# A nanobody against a clostridial barstar-domain protein

The starting design was a nanobody that set all three CDR loops against a mostly helical face of its target, a barstar (barnase inhibitor) domain-containing protein from Clostridia.

Target sequence: MVLRCFSAPDEKVNLCFYPCSCGTGPGDHDTYCQESLCIYDTDYTKLLLSYLESEFPEFDVCWDNRIPAGTWNIIIQKIENDMSHIHFDDTVFDFYSRFISWIADALEQEDMIIVKGNQ

Starting nanobody: EVQLVESGGGLVQPGGSLRLSCAASGGKFSRTDMSWVRQAPGKGLEWVAVITAYRGTTDYVDSVKGRFTISRDNAKKSLYLQMNSLRAEDTAVYYCARPRPLEPDPRDPGNVVRGQGTLVTVSS

This is the structural model for those sequences.
Amino acid sequence: MVLRCFSAPDEKVNLCFYPCSCGTGPGDHDTYCQESLCIYDTDYTKLLLSYLESEFPEFDVCWDNRIPAGTWNIIIQKIENDMSHIHFDDTVFDFYSRFISWIADALEQEDMIIVKGNQ
Amino acid sequence: EVQLVESGGGLVQPGGSLRLSCAASGGKFSRTDMSWVRQAPGKGLEWVAVITAYRGTTDYVDSVKGRFTISRDNAKKSLYLQMNSLRAEDTAVYYCARPRPLEPDPRDPGNVVRGQGTLVTVSS
């Protein structure tokens, strides 16, 4: 599934978010039981990278970023705090609200969300 | 996993009132939009009302506007539907529902997580 705020339908560069059960060890089988979320470059660059890089300093759009639930909870709390203190445009506010709802839903059953770019 | 338990249904006369309650479990209630959907005997699901997670913005199907009020209490993880001026056509099983995140039409009643429902019968 795709969440958009500013990105055009013909954009190609994206990040995808994969809720994942932890494998039995590093590099072992990861299990994907839920549909992924994809966000295009215009939107993730403007709206998400600063939050991701703040709480996961080794974040890299070119790598698999294995971000555990604890880190996600901090990320979404920071976004929620900004939603309470910053006047976002309605479309940006809706983007964050829907993004957080998706992350929270995904973490009901999984303890990690892996973020991968398509580059 | 989210569990949703509805209560407050019953038999009521036309023009009467009922208040439906929904108890939610799980740690995500405050971050999710919540809705009420209903199913009349022998008919499909109908979306009734929605309330958003953060701003508390509400919307209703036209047939209940001005009569029904959706509300939420995030501290109690509870959703409510105050139903006034009830009519025979309001007779249905009412479900507390969580729209699946990022659905193209959040008013689509077929794409929700819902409880077991509570029966409302409006009859003379």
């Amino acid at each position: 599934m795709v969440l958009r705020c500013f990105s055009a339908p013909d954009e190609k560069v994206n990040l995808c978010f994969y809720p994942c059960s932890c494998g039995t060890g590093p590099g072992d089988h990861d299990t994907y039981c839920q549909e992924s979320l994809c966000i295009y470059d215009t939107d993730y660059t403007k709206l998400l990278l600063s939050y991701l890089e703040s709480e996961f300093p080794e974040f890299d759009v070119c790598w698999d970023n294995r971000i555990p639930a604890g880190t996600w909870n901090i990320i979404i709390q920071k976004i929620e705090n900004d939603m309470s203190h910053i006047h976002f445009d309605d479309t940006v506010f809706d983007f964050y609200s829907r993004f957080i709802s998706w992350i929270a839903d995904a973490l009901e059953q999984e303890d990690m969300i892996i973020v991968k770019g398509n580059q | 996993e989210v569990q949703l338990v509805e209560s407050g249904g019953g038999l009521v006369q036309p023009g009467g009132s009922l208040r439906l309650s929904c108890a939610a479990s799980g740690g995500k209630f405050s971050r999710t939009d919540m809705s009420w959907v209903r199913q009349a005997p022998g008919k499909g699901l109908e979306w009734v009302a929605v309330i958003t997670a953060y701003r508390g913005t509400t919307d209703y199907v036209d047939s209940v506007k001005g009569r029904f009020t959706i509300s939420r209490d995030n501290a109690k993880k509870s959703l409510y539907l105050q139903m006034n001026s009830l009519r025979a056509e309001d007779t249905a099983v009412y479900y507390c529902a969580r729209p699946r995140p990022l659905e193209p039409d959040p008013r689509d009643p077929g794409n929700v997580v819902r409880g077991q429902g509570t029966l409302v019968t409006v009859s003379s």

All structures and outcomes here were predicted by a model, and real binding may differ. Numbering runs sequentially along each chain.

In CDR1, Lys28 and Arg31 lay against target helices. CDR2 brought Tyr54 and Arg55 to the target's Phe93, while CDR3 placed Pro101 and Leu102 by the target's Trp102. Both chains had an Arg98, and the nanobody's formed salt bridges with target Asp105 and Glu108. Each mutant was made from, and compared with, the best so far: the working design.

## Leu102→Phe

The nanobody's Leu102 nestled against target Met1, Leu3, Arg98 and Trp102. With phenylalanine there, predicted affinity was far lower. The model could not place the mutant reliably, perhaps because the ring was too bulky for the site.

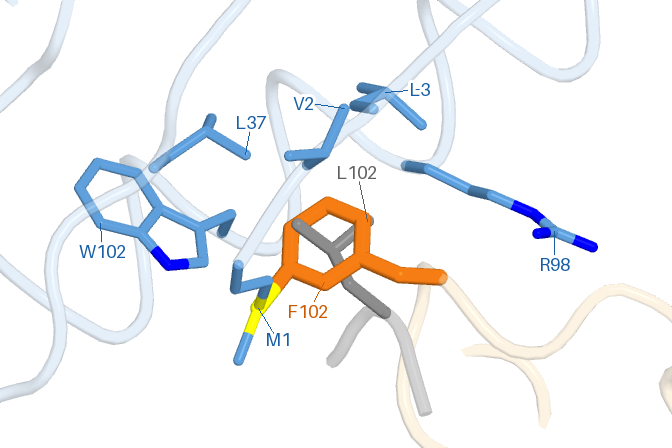
Leu102→Phe near target Met1, Leu3 and Trp102, with the old side chain gray, the new one orange and target residues blue. Throughout, dashed lines are the polar contacts of just the one model drawn; the text counts only contacts that most of the models share.

## Pro101→Ala

Next door, Pro101 rested on target Ser101, Trp102 and Asp105. Alanine gave much lower predicted affinity. No dependable complex emerged, and the proline ring had probably both supplied contact surface and stiffened the loop.

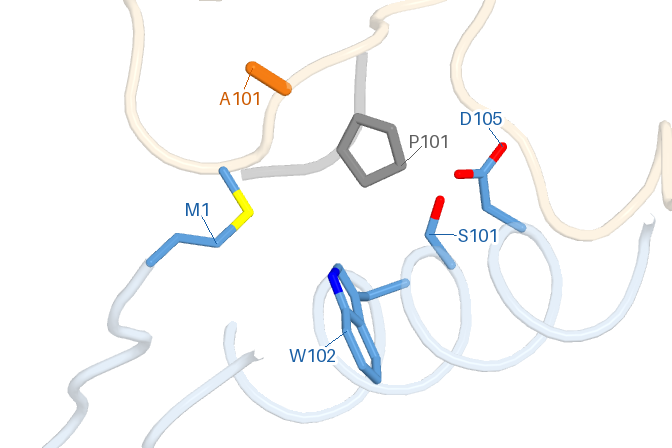
Pro101→Ala, overlaid on the earlier pose, with target Ser101, Trp102 and Asp105.

## Tyr54→Ala

In CDR2, Tyr54 hydrogen-bonded to target Glu80 and also lay against Met83, Phe93 and Ser97. Cutting it back to alanine sharply lowered predicted affinity. The nanobody's position became uncertain, plausibly because a methyl group could neither span that patch nor donate the bond.

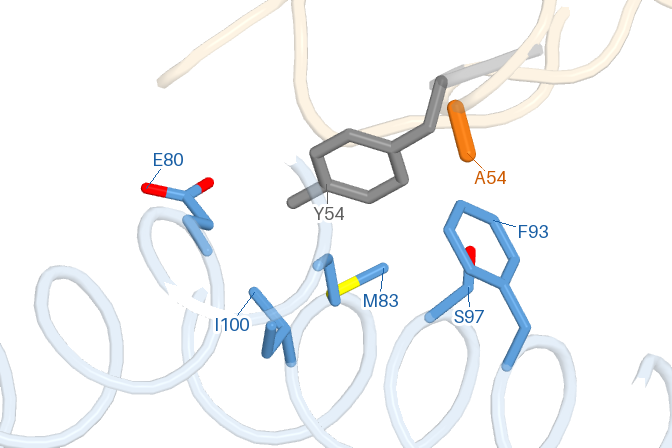
Tyr54→Ala, overlaid on the earlier pose, with target Glu80, Met83 and Phe93.

## Pro106→Arg

Pro106, in CDR3, had no consistent contact with the target. Predicted affinity was higher with arginine, and this mutant became the working design. Arg106 formed a salt bridge with target Asp94, which apparently outweighed the like charge of target Arg98 nearby. The nanobody's Pro101 gained a backbone hydrogen bond to that target arginine and lost touch with target Asp105, while Leu102 stopped touching the arginine.

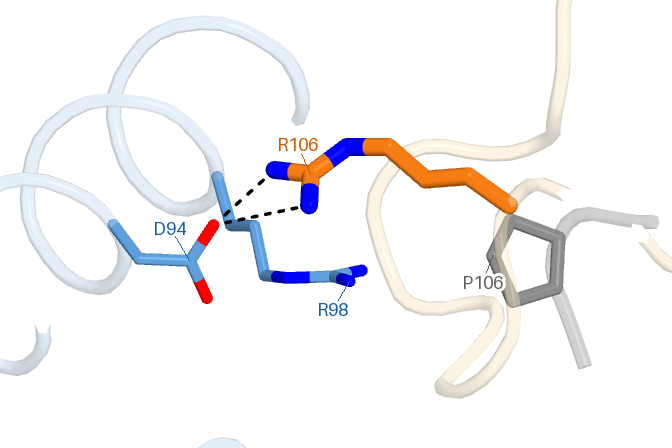
Pro106→Arg with target Asp94 and Arg98.

## Arg55→His and Arg98→Asn

The nanobody's Arg55 paired with target Asp90 and leaned on Phe93, while its Arg98 paired with target Asp105. Together, the edits lowered predicted affinity. His55 still met Phe93, but both salt bridges vanished, and Asn98 found no lasting partner. Those losses likely outweighed a new backbone hydrogen bond from Gly27 to target Glu108 and contact between Arg31 and target Ile76, though neither edit's share could be separated.

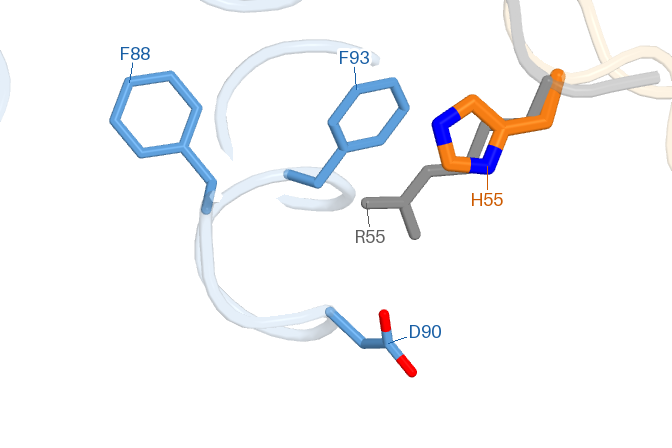
Arg55→His with target Phe88, Asp90 and Phe93.

## Gly26→Ala

Gly26, in CDR1, only grazed target Glu108. Alanine left predicted affinity essentially unchanged, and the working design kept glycine. The contact stayed marginal, suggesting that the added methyl had little to do.

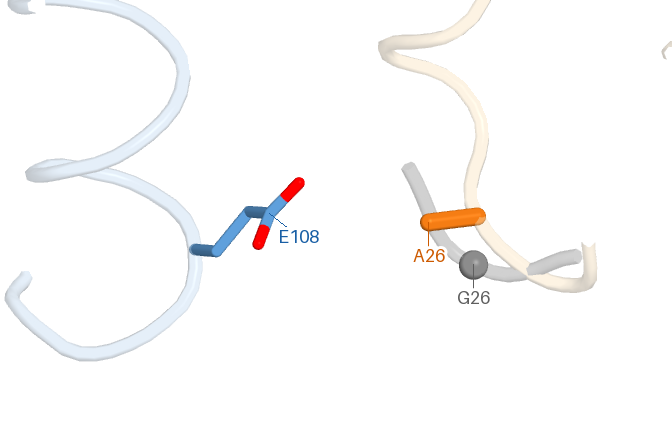
Gly26→Ala beside target Glu108.

## Asp33→Asn

Also in CDR1, Asp33 just brushed target Ser97. Predicted affinity came out far lower for asparagine. The model found no convincing placement, a result the faint original contact did not explain.

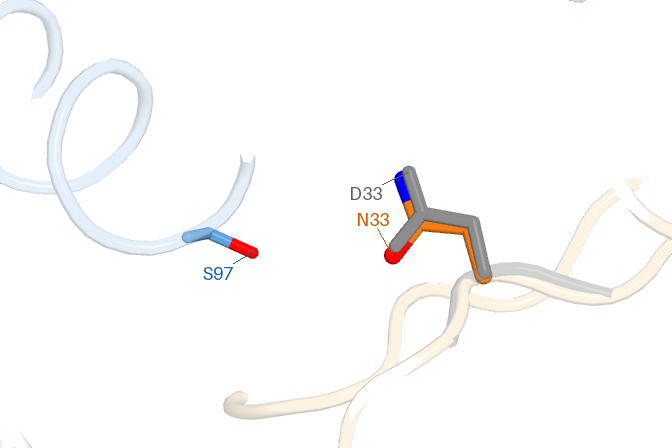
Asp33→Asn, overlaid on the earlier pose, beside target Ser97.

## Arg55→Val

This time Arg55, the partner of target Asp90 and Phe93, was edited alone. The mutant had lower predicted affinity. Like histidine, valine kept the Phe93 contact without the salt bridge, pointing to the charge pair as the useful part.

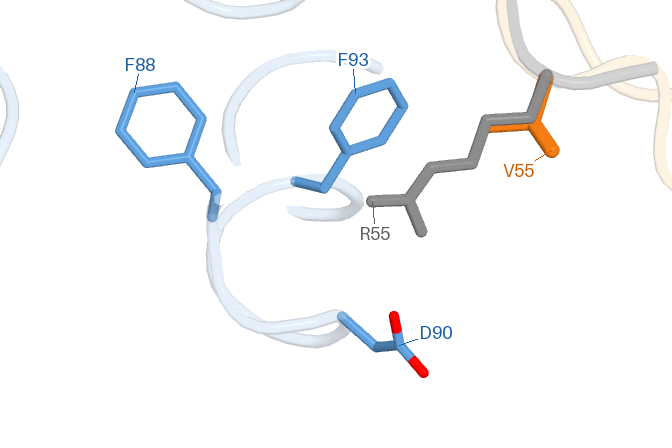
Arg55→Val with target Phe88, Asp90 and Phe93.

## Tyr54→Val

Valine replaced the tyrosine that spanned target Glu80, Met83, Phe93 and Ser97. Predicted affinity was much lower. As with alanine, the complex was poorly defined, so a small hydrophobic group seemed no substitute for the ring and its hydroxyl.

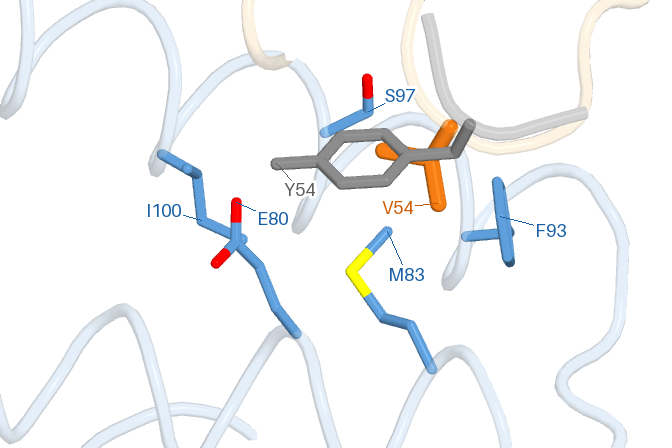
Tyr54→Val with target Glu80, Met83, Phe93 and Ser97.

## Arg98→His

The nanobody's Arg98, salt-bridged to target Asp105, became histidine. The result was far lower predicted affinity. No trustworthy arrangement was found, and histidine, shorter and mostly neutral, probably could not maintain the bridge. That loss alone did not explain the severity, since the mutant carrying Asn98 had suffered less.

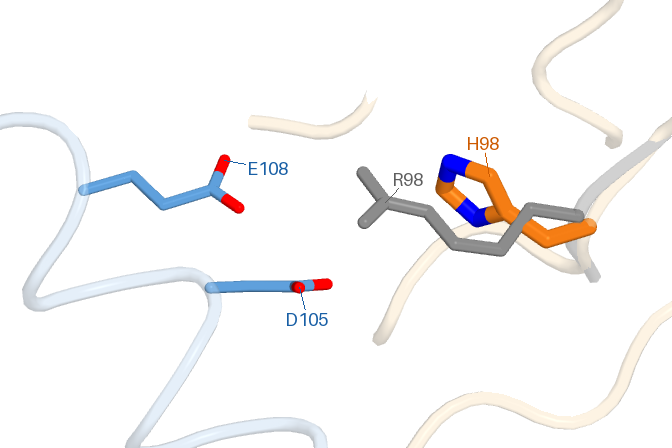
Nanobody Arg98→His, overlaid on the earlier pose, with target Asp105 and Glu108.

## Leu102→Asn

In the working design, Leu102 sat among target Met1, Leu3, Leu37 and Trp102. Asparagine lowered predicted affinity greatly. The model lost confidence in the complex, presumably because a polar amide, though similar in size, suited these nonpolar neighbors poorly.

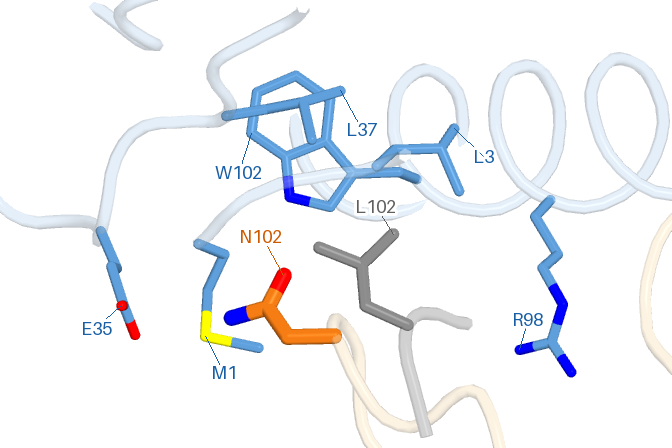
Leu102→Asn, overlaid on the earlier pose, with target Met1, Leu3, Leu37 and Trp102.

## Arg31→Tyr

CDR1's Arg31 formed a salt bridge with target Glu80 and lay along Ile100. With tyrosine, predicted affinity was far lower. The mutant had no well-defined position, and a rigid, neutral ring likely could not replace a flexible chain ending in a positive charge.

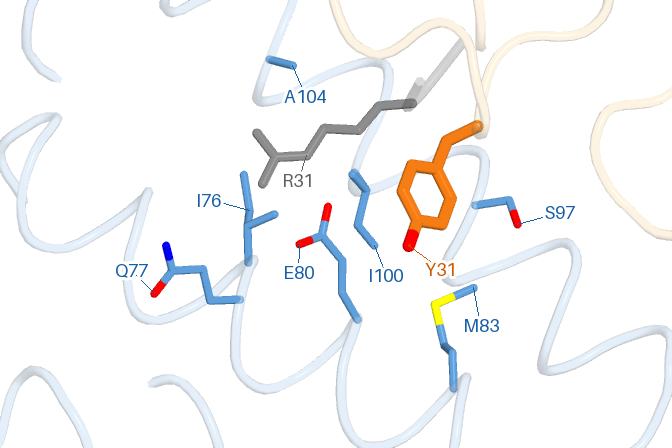
Arg31→Tyr with target Ile76, Glu80 and Ile100.

## Lys28→Thr and Arg98→Lys

The nanobody's Lys28 touched target Ala104, and its Arg98 paired with target Asp105. Predicted affinity was higher for the double mutant, so both edits entered the working design. Thr28 met both Ala104 and Glu108 on the target, and Lys98 preserved the salt bridge. Either the broader contact or a better-fitting charge pair could have helped, as neither edit was tried alone.

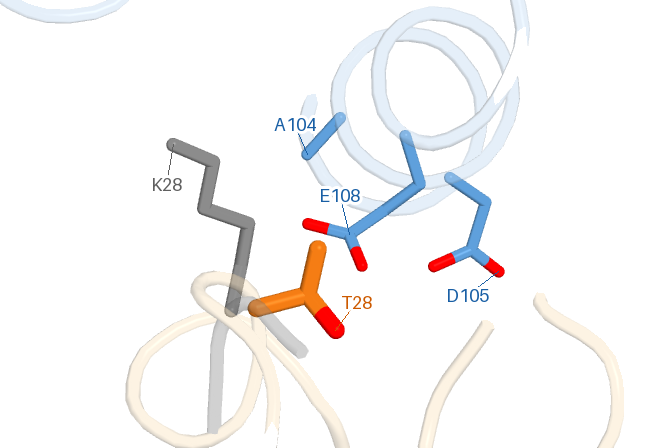
Lys28→Thr with target Ala104, Asp105 and Glu108.

## Arg100→Asn

Arg100, in CDR3, had no stable partner on the target. Asparagine gave higher predicted affinity and was carried forward. Asn100 only skimmed target Arg98, but the nanobody's Pro101 now rested against that residue. Removing a positive charge near the target's arginine may have let the loop settle closer.

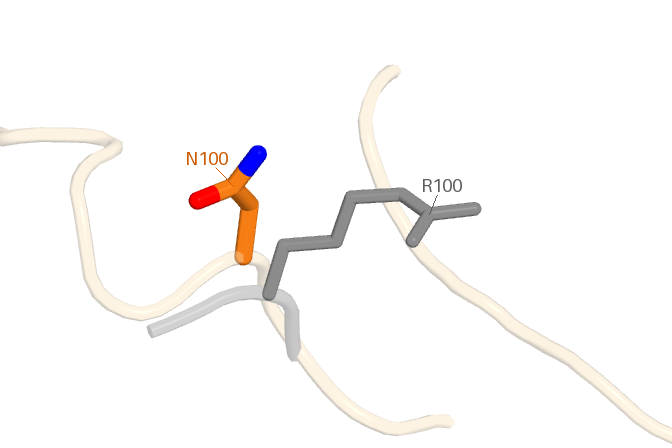
Arg100→Asn, with no target residue close enough to be drawn.

## Leu102→Glu

Leu102, still surrounded by target Met1, Leu3, Leu37 and Trp102, became glutamate. Much lower predicted affinity followed. The model offered no reliable complex, consistent with the cost of burying a charge among hydrophobic side chains.

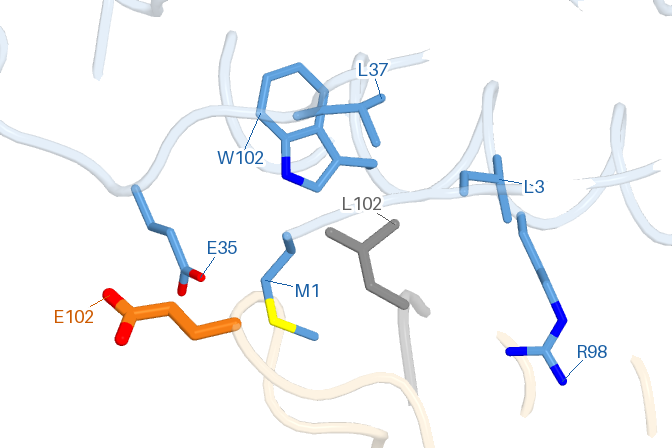
Leu102→Glu, overlaid on the earlier pose, with target Met1, Leu3, Leu37 and Trp102.

## Glu103→Asp

The nanobody's Glu103 hydrogen-bonded through its backbone to target Arg98. Predicted affinity stayed about level with aspartate, and glutamate was retained. Asp103 made the same backbone bond, which probably explained why side-chain length mattered little.

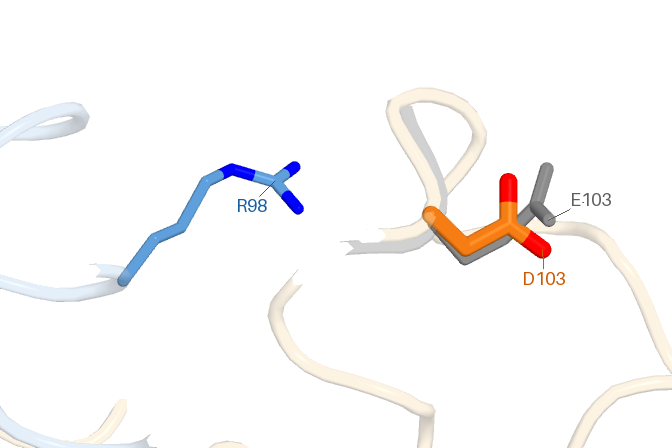
Glu103→Asp beside target Arg98.

## Lys28→Thr, Arg98→Lys, Arg100→Asn and Pro106→Arg together

The best design overall carried these four edits. Its predicted affinity was far higher than the starting design's, and its interface was modelled with confidence.

Final nanobody: EVQLVESGGGLVQPGGSLRLSCAASGGTFSRTDMSWVRQAPGKGLEWVAVITAYRGTTDYVDSVKGRFTISRDNAKKSLYLQMNSLRAEDTAVYYCAKPNPLEPDRRDPGNVVRGQGTLVTVSS

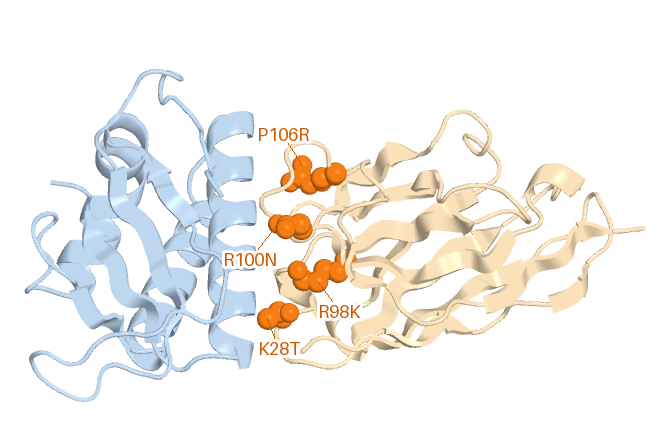
The whole final complex, with the target pale blue, the nanobody pale orange and side chains that differ from the start as orange spheres.

The predictions favored a binder with close-fitting anchors: tyrosine at 54 to cover target Met83 and Phe93 and bond to Glu80, proline at 101 against target Trp102, and leucine at 102 in the adjoining hydrophobic patch. Around these, they favored positive side chains facing the target's acids, with Arg31 at Glu80, Arg55 at Asp90, lysine or arginine at position 98 for Asp105, and Arg106 at Asp94. The target's Arg98 was best met by backbone hydrogen bonds from binder residues 101, 103 and 104, with neutral asparagine at 100.

On the binder, the predictions argued against shrinking 54 or 101, putting an aromatic, polar or charged group at 102, and removing the positive charge at 31, 55 or 98. They also favored keeping Asp33, however little of the target it touched.